Nanobody variants against a Sordariomycetes methylated-DNA--protein-cysteine methyltransferase

The starting design is a nanobody that lies across loops and helices of its target, methylated-DNA--protein-cysteine methyltransferase from Sordariomycetes, using its framework and all three complementarity-determining regions (CDRs).

Target sequence: MQAQLLRLIAQSQRTPFEKRVWAALCQVPRGRVTTYGLLSAHLGTSPRAVGNALRRNPFAPQVPCHRVVATGGALGGFKGSWPRDGEGITIAEKRSLLRAEGGRVDGRGRVLGTVWSGFE

Starting binder: EVQLVESGGGVVQPGGSLRLSCAASGFAISSNVMYWYRQAAGIERELIASISILGTTIYVDSVKGRFTISRDNSENTMYLQMNSLRAEDTGLYYCAARAIPPSSSGPVKSYWGQGTLVTVSS

In silico complex, binder last:
């Protein structure tokens, strides 16, 4: 299952950088979150570059861009009502997907608990 | 030309069932992540379910256990089986697709149907 998803990513006609971001993202377990900072540090890049790659994720939500949050648990992402070309998933979609995975999201929309950082 | 056409909406009582269809043309549903969204009056359109290229399904909490997304690749059609319907499920239901191959470096594109109306009322 995960190996098939990684193969799908590798075979896509996307940039090598985007593929590295999406492949790393697949390591974040269901029900857990990581941060833009932790993911970017793992990849040797900036949080902004990571954010851009997440926005361009054509495999959402199975490649789980919704599992990446800002430091302090704030949900980053597109503030629009629904996805538009070039904007990625919305903050509302992120919240719904995280809750469906058993994640704890408070009344202000912040993810509770410790962040995951076990990238290999 | 990409086209998505929903059908199967209608009026049903609470506790009832409906099956929605999304007929796709201009691309293969087997090669794209496919989605169902819904929009109730006065609120934002929301994701409710997705099916990946590999057939893996994801549901939001409000429909989990009641709705089932599926597809028939030979008919190029996606389905949403909706059981145990509630008044809160009333709305316009859209199918959607993201990223139609073989775009390699362009932005992710979203394609939408016109929607099919589901009304759950006593």
């Amino acid at each position: 299952m995960q190996a098939q998803l990684l193969r799908l990513i590798a075979q896509s006609q996307r940039t090598p950088f985007e593929k590295r971001v999406w492949a790393a993202l697949c390591q974040v377990p269901r029900g857990r979150v990581t941060t833009y900072g932790l993911l970017s540090a793992h990849l040797g890049t900036s949080p902004r570059a990571v954010g851009n790659a997440l926005r361009r994720n054509p495999f959402a939500p199975q490649v789980p861009c919704h599992r990446v949050v800002a430091t302090g648990g704030a949900l980053g992402g597109f503030k629009g009502s629904w996805p538009r070309d070039g904007e990625g998933i919305t903050i509302a979609e992120k919240r719904s997907l995280l809750r469906a995975e058993g994640g704890r999201v408070d009344g202000r929309g912040r993810v509770l608990g410790t962040v995951w950082s076990g990238f290999e | 030309e990409v086209q998505l056409v929903e059908s199967g909406g209608g009026v049903v009582q609470p506790g009832g069932s409906l099956r929605l269809s999304c007929a796709a043309s201009g691309f293969a549903i087997s090669s794209n992540v496919m989605y169902w969204y819904r929009q109730a009056a006065g609120i934002e359109r929301e994701l409710i379910a997705s099916i990946s290229i590999l057939g893996t399904t994801i549901y939001v909490d409000s429909v989990k256990g009641r709705f089932t997304i599926s597809r028939d690749n030979s008919e190029n059609t996606m389905y949403l089986q909706m059981n145990s319907l509630r008044a809160e499920d009333t709305g316009l239901y859209y199918c959607a697709a993201r990223a139609i191959p073989p775009s390699s470096s362009g932005p992710v594109k979203s394609y939408w149907g016109q929607g099919t109306l589901v009304t759950v009322s006593s």

Numbering is sequential along each chain, with no antibody scheme. Binder Val33 and Tyr35 in CDR1, together with much of CDR2, cover the target loop from Phe59 to Gln62. CDR3 reaches target Arg14, Arg56, Pro58, Asp85 and Gly86, while the framework rests against target Trp82, Glu93 and Leu97.

All structures and binding verdicts here are predictions from modeling and scoring the interface, not measurements. Each variant carries mutations to the incumbent, the best binder so far.

1. Q: What does p.Ser50His do in CDR2? A: It is predicted to impair binding, so the starting design stays. Binder Ser50 sits against target Pro61, whereas the histidine variant cannot be placed reliably. An imidazole ring may need more room than this spot offers.

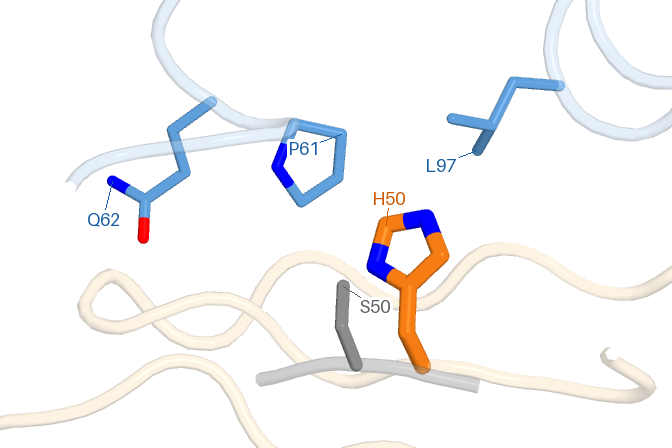
The p.Ser50His site, with the old side chain gray, the new one orange, and target Pro61, Gln62 and Leu97 blue. The close-ups each come from a single predicted structure, whose polar contacts are dashed; the description keeps to bonds found in a majority of the models.

2. Q: How does p.Ser50Tyr fare at the same position? A: It is far inferior by the score and is dropped. With a phenol ring replacing the small serine beside target Pro61, there is again no dependable pose. Both results suggest a tight size limit.

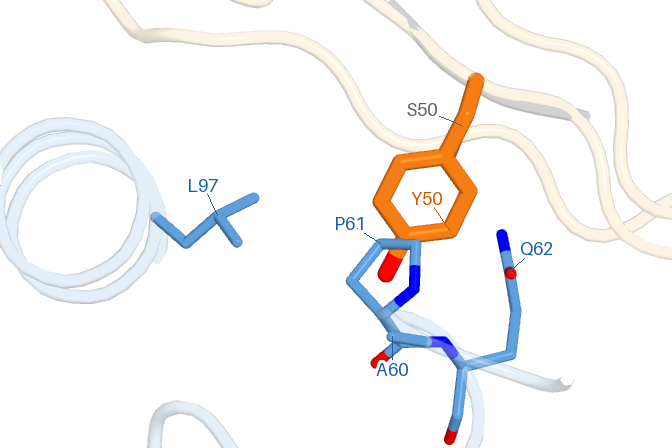
The p.Ser50Tyr variant laid onto the earlier pose, with target Ala60, Pro61, Gln62 and Leu97.

3. Q: What follows from p.Ser110Gly in CDR3? A: The predicted effect is positive, making this the incumbent. Glycine keeps serine's backbone hydrogen bond to target Asp85. Binder Lys109 goes from packing against that aspartate to forming a salt bridge with it, and binder Arg98 forms one with target Glu93. The binder's backbone gains a hydrogen bond from Ser104 to target Arg56 and loses that from Gly106 to target Arg14. Glycine's flexibility may let the loop pair its charges better.

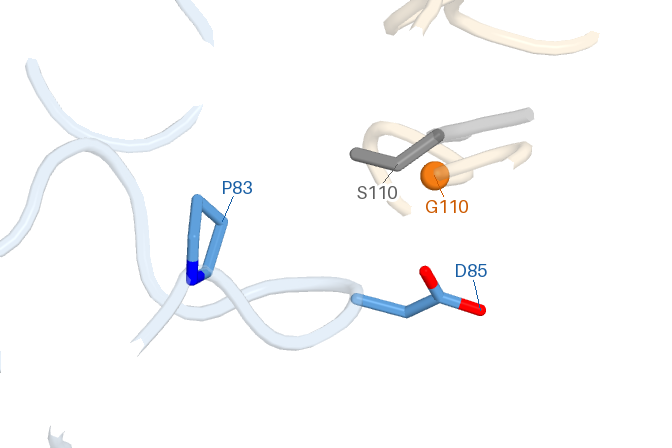
The p.Ser110Gly site with target Pro83 and Asp85.

4. Q: How does p.Ile100Gln in CDR3 compare? A: It is inferior by the score, and isoleucine stays. Binder Ile100 lies against target Arg14, Arg56 and Pro58, but glutamine keeps only Arg14. Binder Ser104 also loses its hydrogen bond, although binder Val108 and Lys109 gain packing on target Pro58 and Asp85, respectively. A branched hydrocarbon probably suits this surface better than a polar amide.

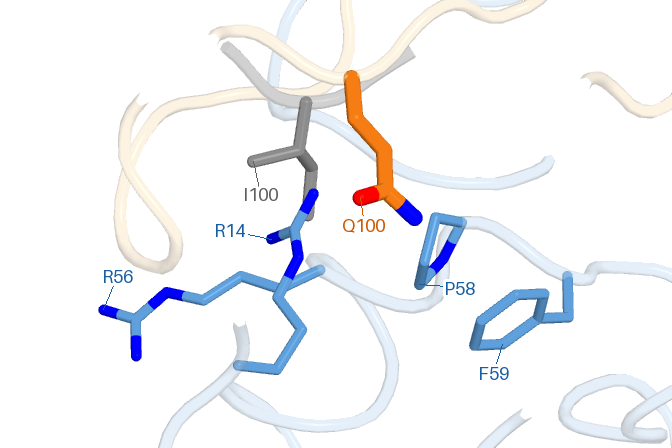
The p.Ile100Gln site with target Arg14, Arg56, Pro58 and Phe59.

5. Q: What comes of p.Val33Ile + p.Ser52Gly + p.Leu54Gly + p.Pro107Leu, spanning all three CDRs? A: The set is predicted to improve binding and is carried forward. Binder Ile33 adds target Leu8 and Gln62 to valine's contact with Phe59. Binder Gly54 trades leucine's packing on target Met1, Gln4 and Leu5 for a backbone hydrogen bond to Gln4. Binder Gly52 only grazes target Gln62, where serine packed, and position 107 moves its faint contact from target Arg56 and Gly86 to Gln13. The pose shifts, bringing binder Tyr35 and Leu47 onto target Pro61 and parting binder Tyr37 from target Glu93. This variant alone cannot show which mutation matters.

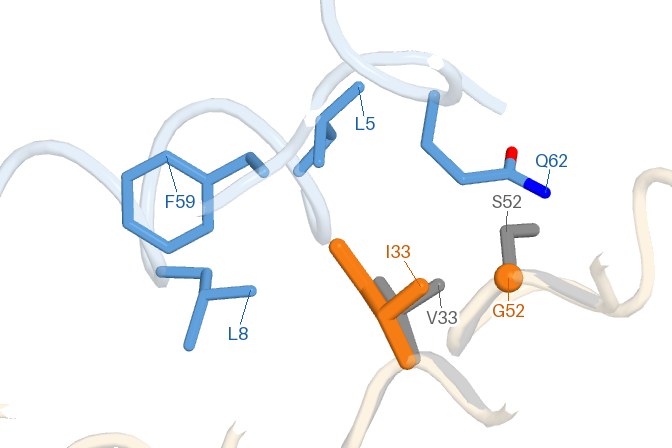
The p.Val33Ile + p.Ser52Gly sites, with the old binder laid onto the new pose beside target Leu5, Leu8, Phe59 and Gln62.

6. Q: What about p.Ile33Met + p.Ile51Phe + p.Tyr59Gln + p.Gly106Asp, again across the CDRs? A: The predicted effect is strongly negative, and the incumbent stands. Beforehand, binder Ile33 packs against target Leu8, Phe59 and Gln62, while the other mutated residues only brush the target. The variant has no trustworthy pose, so contacts cannot single out a cause.

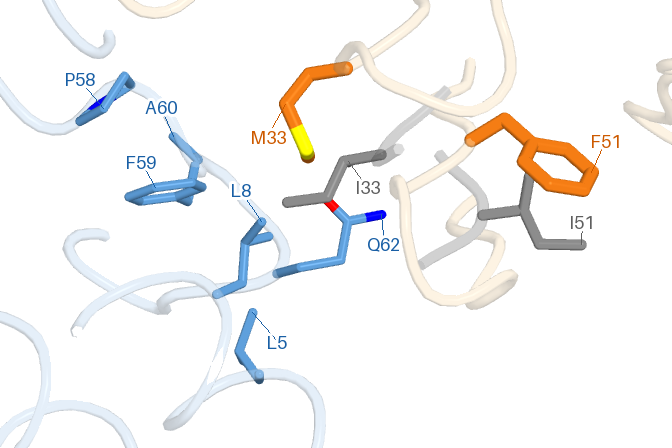
The p.Ile33Met + p.Ile51Phe sites with target Leu5, Leu8, Pro58, Phe59, Ala60 and Gln62.

7. Q: How does p.Ile33Tyr + p.Ile58Val + p.Arg98Trp + p.Ile100His fare? A: It is predicted to impair binding greatly and is discarded. In the incumbent, these isoleucines all press on the target's Pro58 to Gln62 loop, and binder Arg98 hydrogen-bonds to the backbone of target Gly86. The new rings may crowd the interface, but the variant's placement is too uncertain to tell.

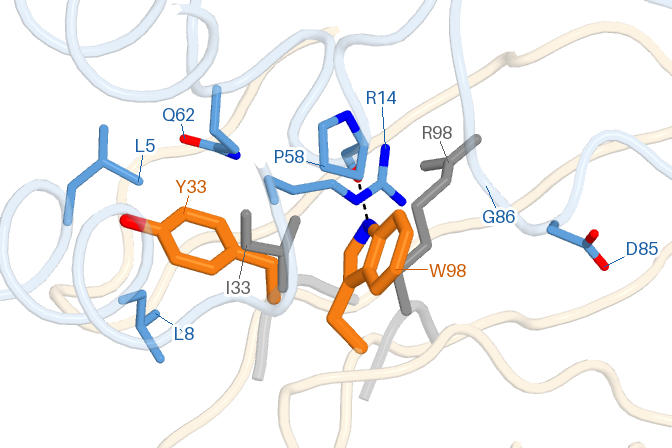
The p.Ile33Tyr + p.Arg98Trp sites with target residues including Leu8, Pro58, Gln62 and Gly86.

8. Q: What does p.Ser103Gly do in CDR3? A: This variant is superior by the score and becomes the incumbent. Neither serine nor glycine touches the target consistently. Nearby, however, binder Ile100 gains packing on target Gln11, and binder Val108 on target Ser12 and Phe59. The benefit seems indirect, perhaps through an easier turn in the loop.

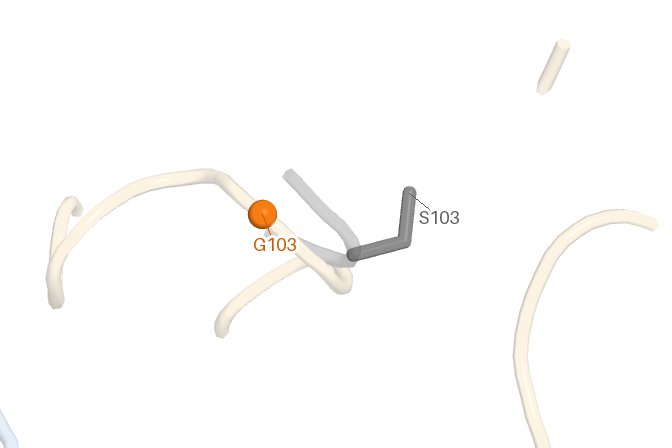
The p.Ser103Gly site, with the old binder laid onto the new pose and no target residue near enough to draw.

9. Q: What is the effect of p.Thr57Leu in CDR2? A: The predicted effect is neutral, so threonine stays. Binder Thr57 just reaches target Arg30, and leucine makes no lasting contact. Its extra hydrophobic surface apparently finds nothing to cover.

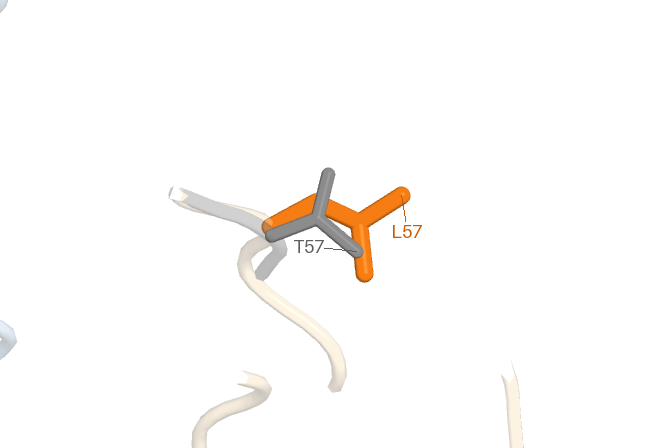
The p.Thr57Leu site, with no target residue near enough to draw.

10. Q: How does p.Ser105Tyr in CDR3 compare? A: It is about level by the score and is not adopted. Either residue merely skims target Gln13, suggesting an exposed position with room for a ring but little use for one.

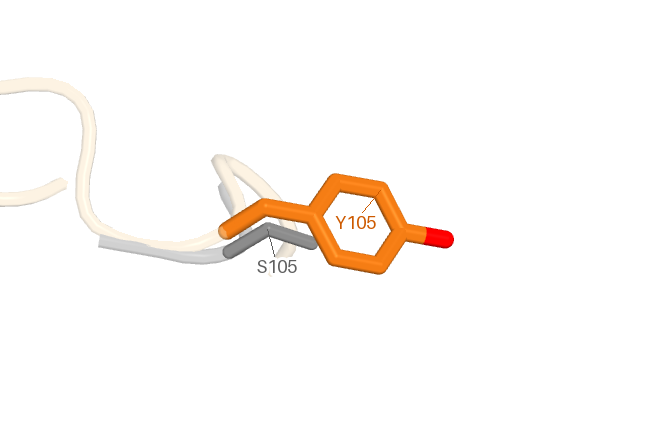
The p.Ser105Tyr site, with no target residue within drawing range.

11. Q: What happens with the CDR1 reversion p.Ile33Val? A: Predicted binding is essentially unchanged, and the incumbent keeps isoleucine. The shorter valine loses target Leu8 but holds Phe59 and Gln62, while binder Arg98 gains packing on target Phe59. Isoleucine's extra carbon therefore seems dispensable in this background.

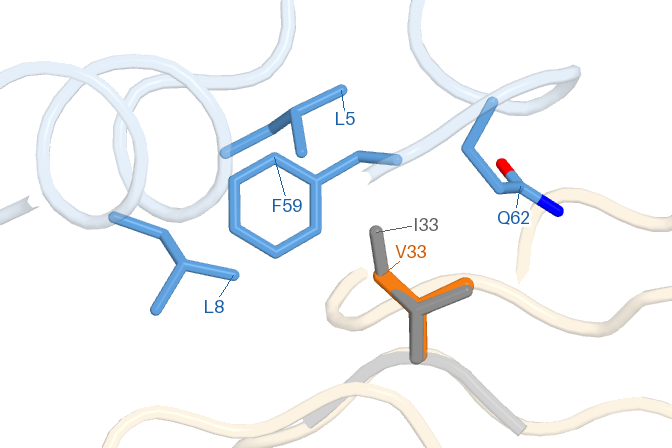
The p.Ile33Val site with target Leu5, Leu8, Phe59 and Gln62.

12. Q: What comes of p.Ile58Leu in CDR2? A: By the score it roughly ties with the incumbent, which stays. Both isomers rest against target Pro61 and Gln62, so this patch appears to accept either branching pattern.

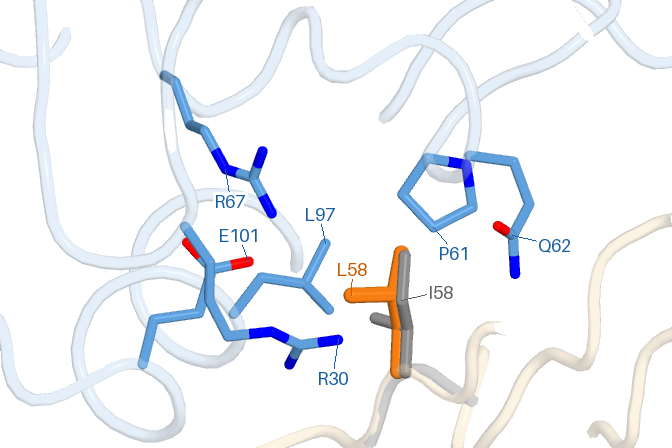
The p.Ile58Leu site with target residues including Pro61, Gln62 and Leu97.

13. Q: What happens with the CDR2 reversion p.Gly54Leu? A: It is predicted to impair binding sharply, so glycine remains. Leucine packs against target Met1 and Gln4, but the backbone hydrogen bond to Gln4 disappears. This isolates binder Gly54 as important in the current design, probably because having no side chain lets its backbone approach the target helix.

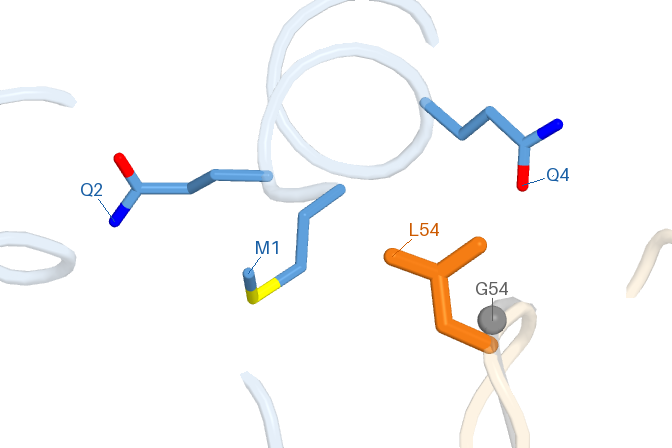
The p.Gly54Leu site with target Met1, Gln2 and Gln4.

14. Q: How does p.Ile100Glu fare in CDR3? A: The predicted effect is large and negative, and the mutation is rejected. Binder Ile100 by now lies against target Leu8, Gln11 and Ser12, whereas glutamate finds no stable partner. Binder Tyr35 loses packing on target Ala60, binder Val108 leaves target Ser12, and the backbone hydrogen bond between binder Gly106 and target Gln13 breaks. Burying a charge is costly, which may explain why glutamate fails to anchor the loop.

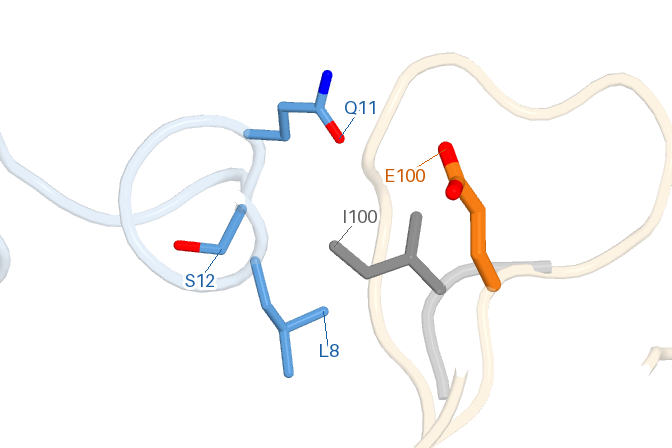
The p.Ile100Glu site with target Leu8, Gln11 and Ser12.

15. Q: What follows from p.Ile33Val + p.Tyr35Pro + p.Gly54Lys + p.Val108Ile? A: The variant is far inferior by the score, leaving the incumbent in place. In the incumbent, binder Tyr35 hydrogen-bonds to the backbone of target Ala60, binder Gly54 bonds to target Gln4, and binder Val108 meets target Ser12, Pro58 and Phe59. No reliable pose emerges afterward. Since p.Ile33Val is neutral alone, losing the tyrosine or glycine is a more plausible cause, though the effects cannot be separated.

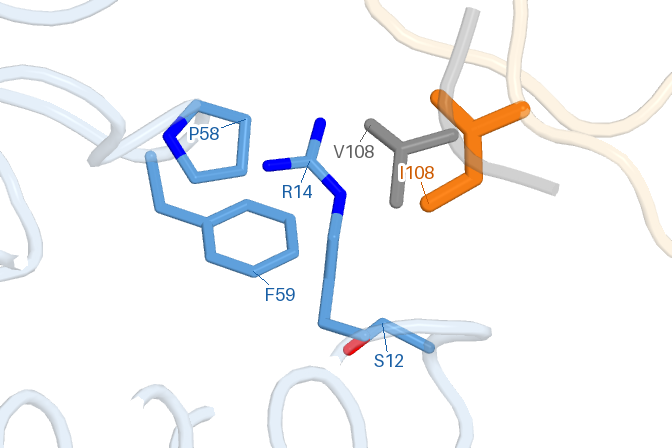
The p.Val108Ile site, with the variant laid onto the earlier pose beside target Ser12, Arg14, Pro58 and Phe59.

The best design overall is variant 8, carrying p.Val33Ile + p.Ser52Gly + p.Leu54Gly + p.Ser103Gly + p.Pro107Leu + p.Ser110Gly. It is far superior to the start by the score, and its interface is predicted with confidence.

Final binder: EVQLVESGGGVVQPGGSLRLSCAASGFAISSNIMYWYRQAAGIERELIASIGIGGTTIYVDSVKGRFTISRDNSENTMYLQMNSLRAEDTGLYYCAARAIPPGSSGLVKGYWGQGTLVTVSS

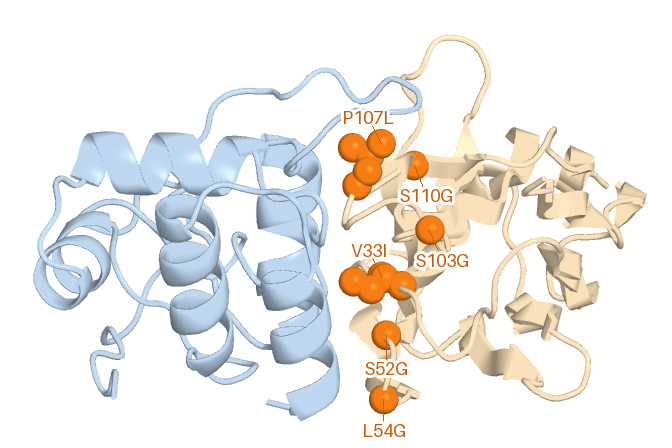
The whole final complex, with the target pale blue, the binder pale orange, and side chains that differ from the start as orange spheres.

Against this target, the predictions favor a close fit around its Pro58 to Gln62 loop. On the binder, that means isoleucine or valine at 33, a retained Tyr35, a small serine at 50, and isoleucine or leucine at 58. Hydrophobic binder Ile100 and Val108 extend the interface toward target Ser12, and binder Arg98 hydrogen-bonds to the target backbone. The framework, never varied here, adds Tyr37 and Trp112 against target Trp82, and Leu47, Val60, Asp61 and Lys64 along the target helix around Leu97.

The predictions also favor glycine at binder position 54, for a backbone bond to target Gln4, and at 103 and 110, where it seems to help neighbors settle. They show no gain from the larger residues tried at binder positions 57 and 105. They argue against rings at 50, leucine at 54 in the final setting, and polar or acidic replacements at 100.